Side-chain changes in a nanobody modelled against a YokU family protein

The starting design was a nanobody (VHH) that found no confident pose on its target, a YokU family protein from Bacillaceae. All structures and effects on binding described here were computed, and none was measured.

Target sequence: MQCKWCNSVNAFDSLEPAYWELPDGTRAVEMKDVPSIKCPDCDMVYIEEDMIEKIETHLMLINTKNLGATFTFKEFMDQPTLLKKNYFALNENS

Starting nanobody: QVQLVESGGGLVQAGGSLRLSCAVSGRTFSKLVIGWFRQAPGKEREFVATIRVASGVRLYADSVKGRFTISRDTAKNMVFLQMNSLKIEDTALYYCAVNLSGGVLVIGPDKGYDYWGQGTQVTVSS

Computed backbone of the complex, before any changes:
Amino acid sequence: MQCKWCNSVNAFDSLEPAYWELPDGTRAVEMKDVPSIKCPDCDMVYIEEDMIEKIETHLMLINTKNLGATFTFKEFMDQPTLLKKNYFALNENS
Amino acid sequence: QVQLVESGGGLVQAGGSLRLSCAVSGRTFSKLVIGWFRQAPGKEREFVATIRVASGVRLYADSVKGRFTISRDTAKNMVFLQMNSLKIEDTALYYCAVNLSGGVLVIGPDKGYDYWGQGTQVTVSS
């Protein structure tokens, strides 16, 4: 695929760690294996905006108490999403 | 168009701590991605940490993970680098930089960042 910073067409999908602050501001978490892009020709590694927005949206929709301080992207995305009513009830009890 | 001013550098003993600050002006702070880089004498400038100001999402170089924490204060238009458990090899000129793309987090070479500060020196002694 094409690198965002150089003319390389050799950029490829990679898995990288990243850190997020939970929406309630109580703690930061490490997410492993985040879908990212790596360019072998200029050594850039980056996470696309759409992926960041996807992760941030999912963080608002799940009960993060089932996740420890460290988890994979797959474990994160496998969390069941909450109905709007259930989401508010869980935040109220935490 | 963006101005970045680093501060907080100094001399510290190994195992000690410092907090660096980066004051940012010239653009809407909440739309920025800010990174910290460092350059030791005779070495290339290397990535340290980055934060997307809007969301607080962060990335770290492996060499500083667990020891350094990047953060921001949106009321003051500032980004910080808390450096703990400092080692002699952390000695470098530390730069903050901004990536104007707004939504992309970048680990790697400095060419992913558009504007740079003048740097603040951190010296770790044994």

Residues are numbered sequentially along each chain, without an antibody numbering scheme. Each round changed the best nanobody so far, called the template, and was compared with it.

Round 1. R58F+S101D changed CDR2 and CDR3, where neither old residue had any assignable contact. The pair was predicted to boost binding and became the template. F58 formed a backbone hydrogen bond with target Y19 and lay against Y19, W20 and A28, while D101 made a salt bridge with target K4. An aromatic ring plausibly suited this largely nonpolar strand surface, although either change could have driven the gain.

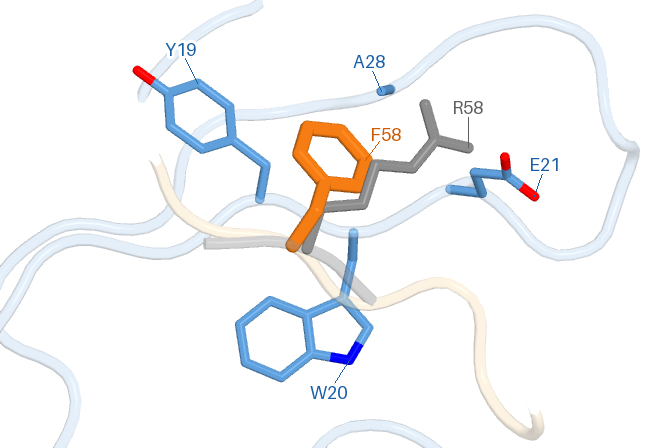
R58F beside target Y19, W20 and A28, with the old side chain in gray, the new one in orange and target residues in blue. Only one of the repeated predictions is pictured each time, with dashes for its possible hydrogen bonds; only those that persist from model to model count as bonds in the text.

Round 2. V57R+G112K replaced a CDR2 valine resting on target W20 and a CDR3 glycine that grazed target W5 and M44. Predicted binding diminished sharply, and the template stood. No reliable pose remained, perhaps because long, charged side chains fitted poorly against these nonpolar residues.

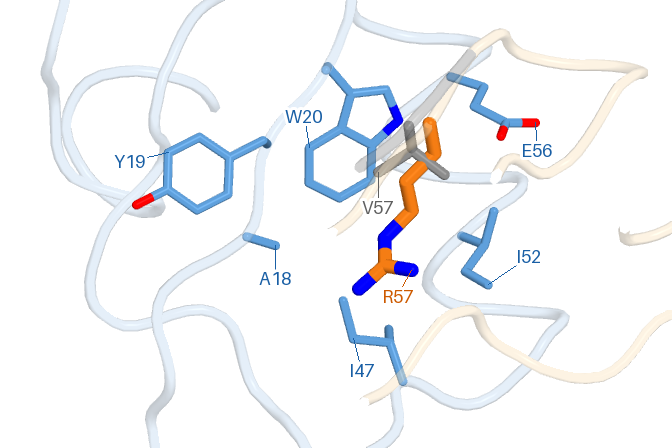
V57R with target W20, I52 and E56.

Round 3. G103L+K111R altered CDR3, where G103 had a backbone hydrogen bond with target E49 and K111 lay against target C42. Predicted binding was essentially unchanged, so neither was kept. L103 traded the hydrogen bond for packing on E49, and R111 only brushed target C42 and M44, apparently offering no net advantage.

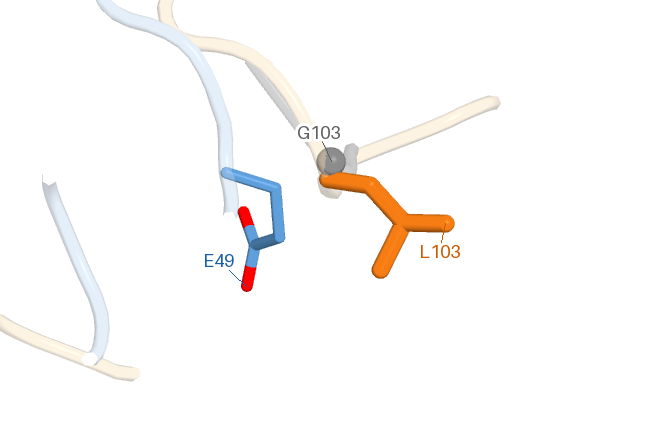
G103L beside target E49.

Round 4. S55M+F58W replaced a CDR2 serine hydrogen-bonded to target helix residue E56, along with the phenylalanine on target Y19, W20 and A28. The pair left predicted binding about level and was set aside. M55 touched E56 without the hydrogen bond, while W58 kept the earlier contacts and reached target E21. There seemed to be room for a larger ring, but no evident reward.

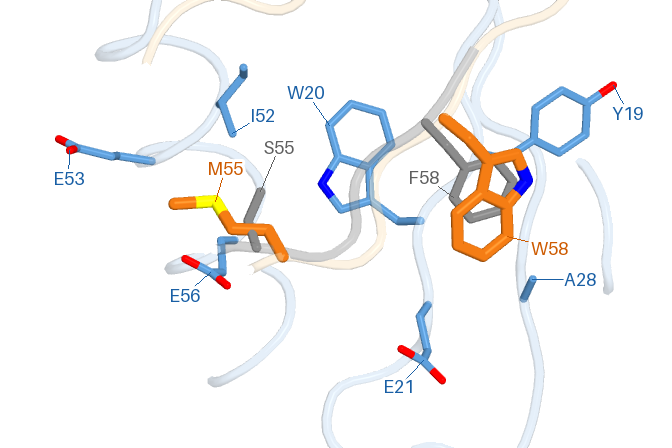
S55M+F58W with target Y19, W20, E21, A28 and E56.

Round 5. V104T replaced a CDR3 valine that lay against target K4 and W5. This single change was predicted to boost binding and was carried forward. T104 hydrogen-bonded to K4 and touched target Y46, and nanobody G108 and K111 gained hydrogen bonds to the backbone of target V45 and C42, respectively. A hydroxyl on a side chain of similar size probably suited the lysine and helped the loop settle.

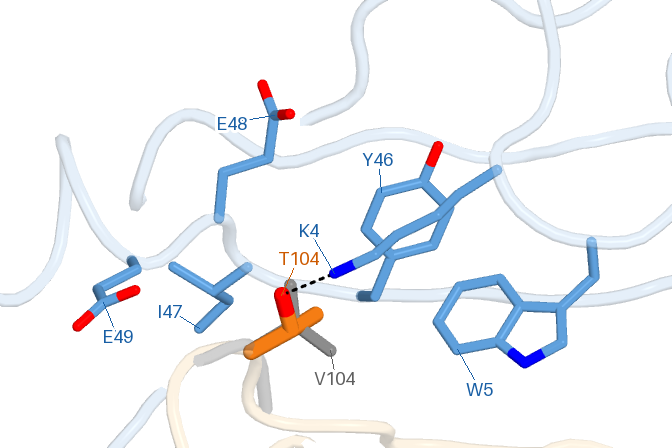
V104T with target K4, W5 and Y46.

Round 6. V57L+V106R exchanged a valine touching target W20 and I52 and a CDR3 valine touching target W5. A large boost in binding was predicted, making this the new template. L57 stayed on W20, while R106 spread across target W5, M44 and Y46, its long side chain possibly covering surface that valine could not reach. The predicted gain came although nanobody D101 and T104 both lost their bonds to target K4.

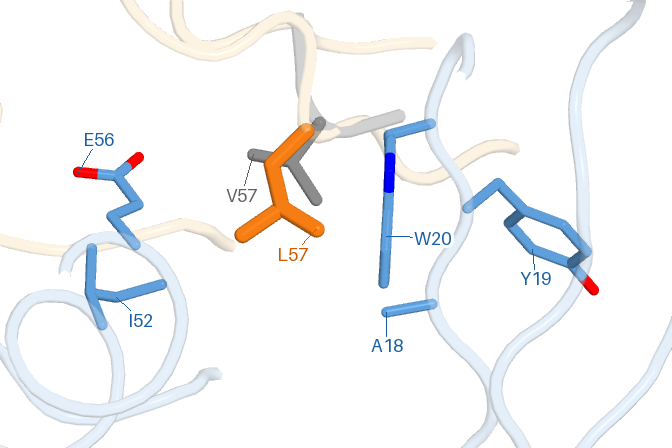
V57L with target W20 and I52.

Round 7. S55R+L105I changed the serine bonded to target E56 and a CDR3 leucine whose backbone paired with target I47. Together they were predicted to boost binding, and both were retained. I105 kept the backbone bond and added side-chain packing on I47, while nanobody L57 now reached target I52. R55 lay against E56 without a salt bridge. Closer nonpolar packing may have contributed, as β-branched isoleucine suits strand-like pairing.

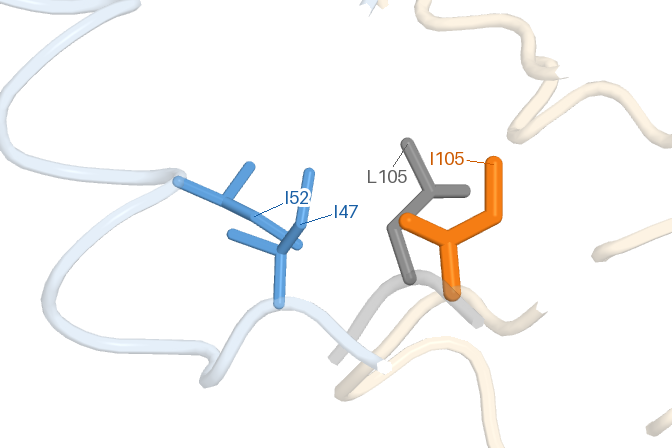
L105I with target I47 and I52.

Round 8. L59G+I107D removed a CDR2 leucine resting on target A18 and a CDR3 isoleucine whose backbone paired with target V45. The pair was predicted to diminish binding greatly and was discarded. G59 merely skimmed target Y19, and although D107 kept the backbone bond, nanobody I105 lost its hold on target I47. Removing nonpolar bulk from both loops may have loosened the interface.

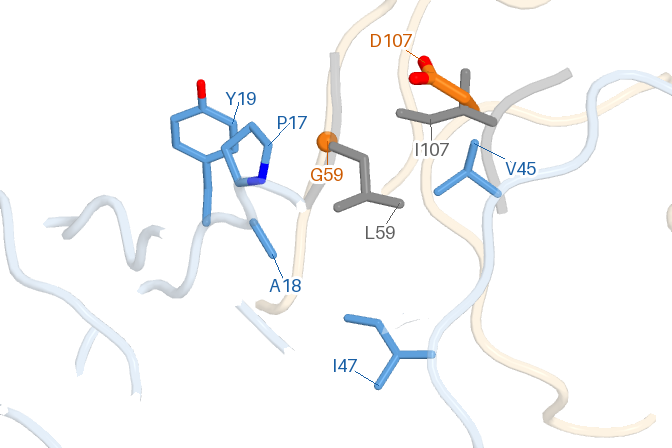
L59G+I107D with target A18, Y19, V45 and I47.

Round 9. F58I+R106T replaced the ring on target Y19, W20 and A28 and the arginine spanning target W5, M44 and Y46. Predicted binding was greatly diminished, leaving the template in place. T106 touched the same residues as arginine, whereas I58 kept Y19 and reached target E21 but left W20 and A28. That lost packing was the most visible explanation, though the shorter threonine may also have mattered.

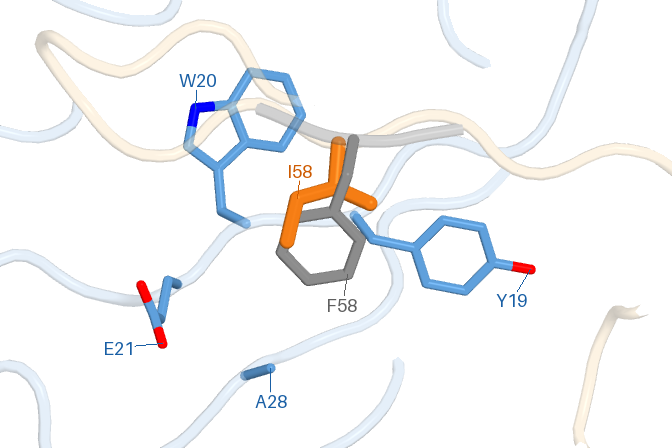
F58I with target Y19, W20, E21 and A28.

Round 10. L57A+R106V shortened the leucine on target W20 and I52 and the arginine on target W5, M44 and Y46. The model predicted much diminished binding, and both were dropped. A57 no longer reached I52, V106 no longer reached Y46, and nanobody I105 lost its packing on target I47. The smaller side chains probably left these surfaces poorly covered.

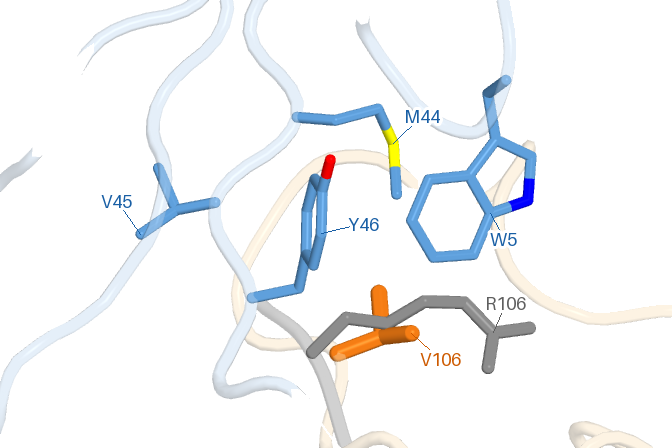
R106V with target W5, M44 and Y46.

Round 11. I105L+I107R changed the isoleucines whose backbones paired with target I47 and V45, the former also packing on I47. They were predicted to diminish binding and were not kept. Both backbone bonds survived, and R107 added a salt bridge with target E16 and packing on V45, but L105 lacked the side-chain contact with I47. The new charge pair may not have compensated for that loss.

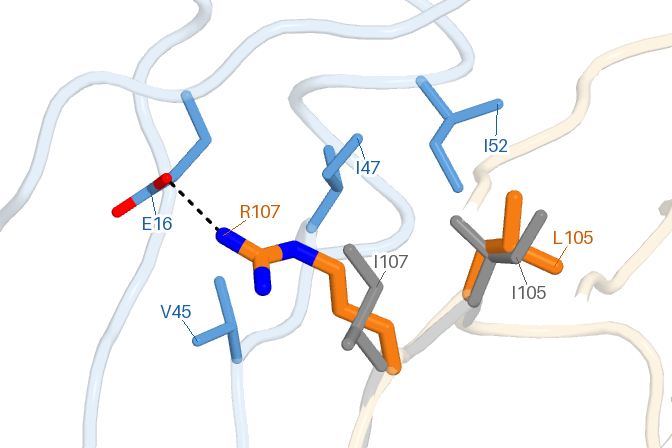
I105L+I107R with target E16, V45 and I47.

Round 12. L57T+K111R replaced the leucine on target W20 and I52 and a lysine now hydrogen-bonded to the backbone of target W5. Binding was predicted to diminish steeply, so the template remained. R111 preserved that bond and packed on W5, while T57 hydrogen-bonded to target W20 and E56 but lost I52. Polar bonds seemed a poor substitute for leucine's nonpolar fit.

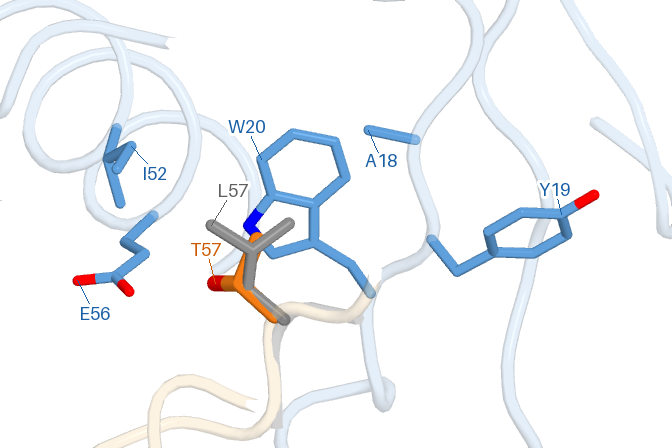
L57T with target W20, I52 and E56.

Round 13. L57V alone returned valine to the position touching target W20 and I52. It was predicted to diminish binding, and leucine stayed. V57 kept W20 but fell short of I52, even as nanobody R55 gained a salt bridge with target E56. This isolated the value of leucine, whose extra carbon probably helped span the gap between strand and helix.

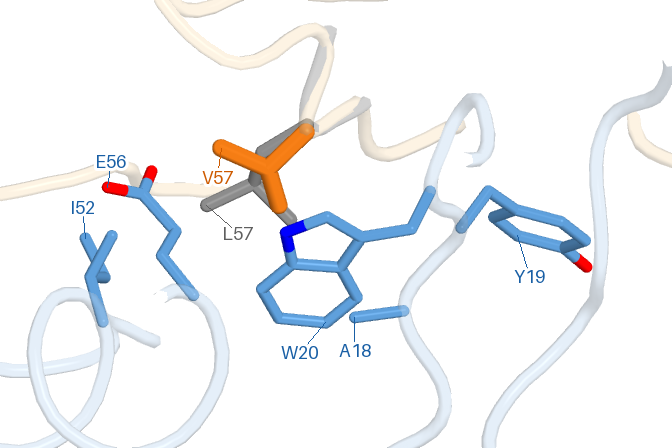
L57V with target W20 and I52.

Round 14. G56S+L57H changed a CDR2 glycine whose backbone paired with target E21, together with the leucine on target W20 and I52. Diminished binding was predicted, and the pair was rejected. Both positions kept their contacts, and H57 added a hydrogen bond to the backbone of target Y19. However, nanobody R52 lost target I52 and E56, and nanobody I105 lost its backbone bond with target I47, suggesting that the loops had been displaced.

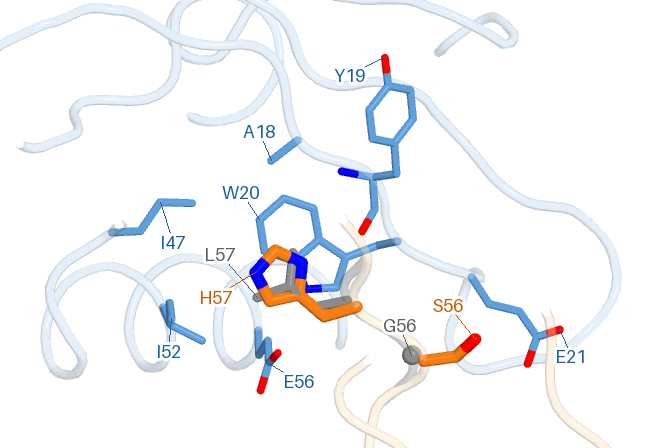
G56S+L57H with target Y19, W20, E21 and I52.

Round 15. L59F enlarged the leucine resting on target A18. On its own it was predicted to diminish binding severely, and it was not adopted. F59 reached target P17, A18 and I47, while nanobody R106 lost target Y46. The ring may have crowded the space between the loops, though the contacts did not account for so large a fall.

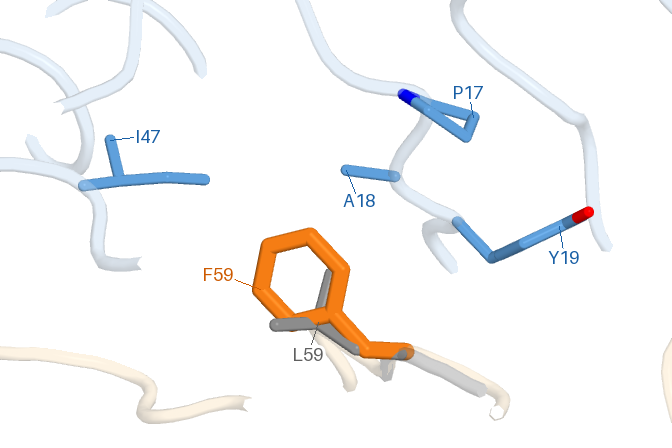
L59F with target P17, A18 and I47.

Round 16. F58M+R106W replaced the ring on target Y19, W20 and A28 and the arginine on target W5, M44 and Y46. Predicted binding hardly moved, and the template was retained. M58 held Y19 and W20 without A28, and W106 covered the same residues as arginine. This suggested that reach mattered more than charge at position 106, unless the changes offset each other.

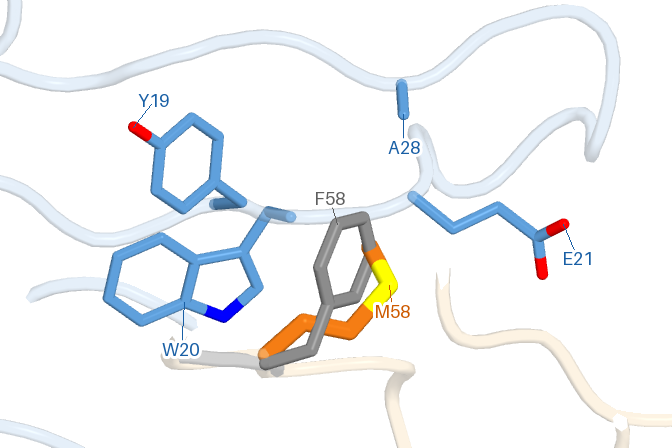
F58M with target Y19, W20 and A28.

Round 17. F58Y+I105W added a hydroxyl to the ring on target Y19, W20 and A28 and enlarged the isoleucine paired with target I47. The combination was predicted to diminish binding heavily and was abandoned. Y58 kept only its backbone bond with Y19, and W105 left I47 for target I52. Both loops lost packing, possibly because the indole or the hydroxyl could not be accommodated.

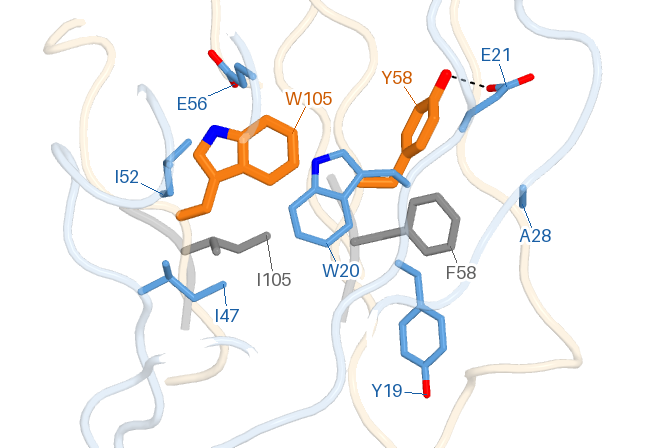
F58Y+I105W with target Y19, W20, A28, I47 and I52.

Round 18. L57F+T104K changed the leucine on target W20 and I52 and a threonine now only lightly touching target K4, W5, I47, E48 and I52. Predicted binding diminished drastically, and neither was kept. With no dependable pose left, the cause was uncertain, but crowding by the ring and repulsion between the new lysine and target K4 were both plausible.

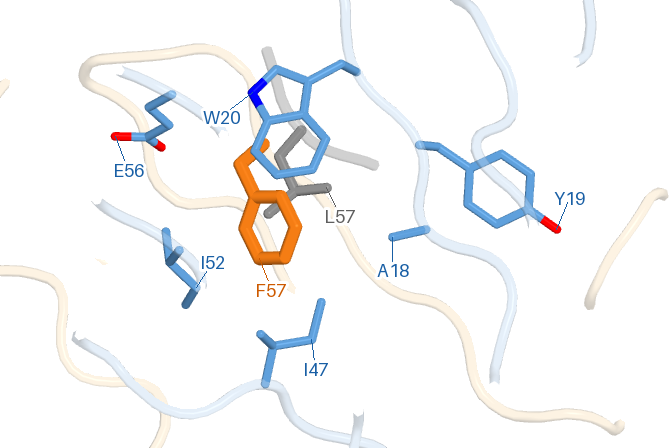
L57F with target W20, I47 and I52.

Round 19. R55K+I107F replaced the arginine against target E56 and the isoleucine whose backbone paired with target V45. The prediction was for strongly diminished binding, so the template stood. K55 still touched E56, and F107 kept the backbone bond while adding packing on target E16 and V45. These contacts did not explain the loss.

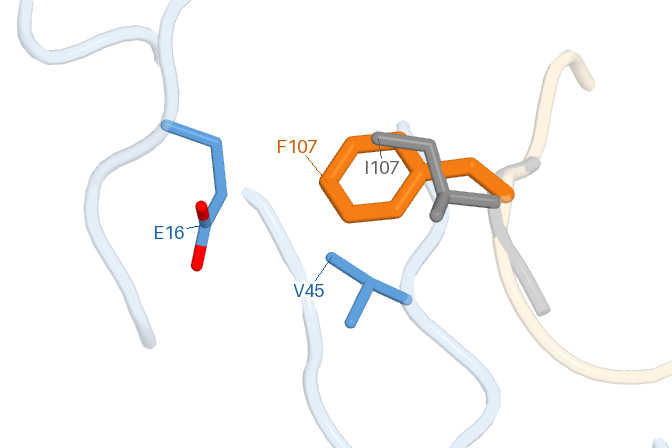
I107F with target E16 and V45.

The best design came from round 7 and carried S55R+V57L+R58F+S101D+V104T+L105I+V106R. It had a confidently modelled interface and was predicted to bind far better than the start.

Final nanobody: QVQLVESGGGLVQAGGSLRLSCAVSGRTFSKLVIGWFRQAPGKEREFVATIRVARGLFLYADSVKGRFTISRDTAKNMVFLQMNSLKIEDTALYYCAVNLDGGTIRIGPDKGYDYWGQGTQVTVSS

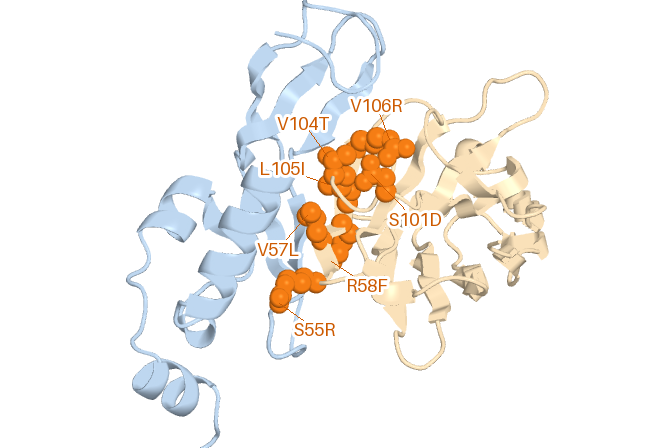
The final complex, with the target in pale blue, the nanobody in pale orange and side chains that differ from the start as orange spheres.

The predictions favored a binder that paired its backbone with two target strands, CDR2 G56 and F58 meeting target E21 and Y19, and CDR3 I105 and I107 meeting target I47 and V45. Around these bonds they favored closely fitted nonpolar side chains: leucine at 57 between target W20 and I52, leucine at 59 on target A18, and isoleucine at 105 and 107. Position 58 suited phenylalanine, with tryptophan or methionine tolerated in paired changes that preserved contact with target W20. Position 106 suited a large side chain across target W5, M44 and Y46, and threonine was preferred to valine at 104. Nanobody R52 and framework R72 supplied salt bridges to target E56 and E21, with R55 also against E56.

The predictions argued most directly against valine at 57 and phenylalanine at 59. With less certainty, since the changes came in pairs, they disfavored small, polar or aromatic residues at 57, glycine at 59, isoleucine or tyrosine at 58, short side chains at 106, and replacement of either CDR3 isoleucine. Extra hydrogen bonds and salt bridges did not rescue predicted binding when the nonpolar fit was disturbed.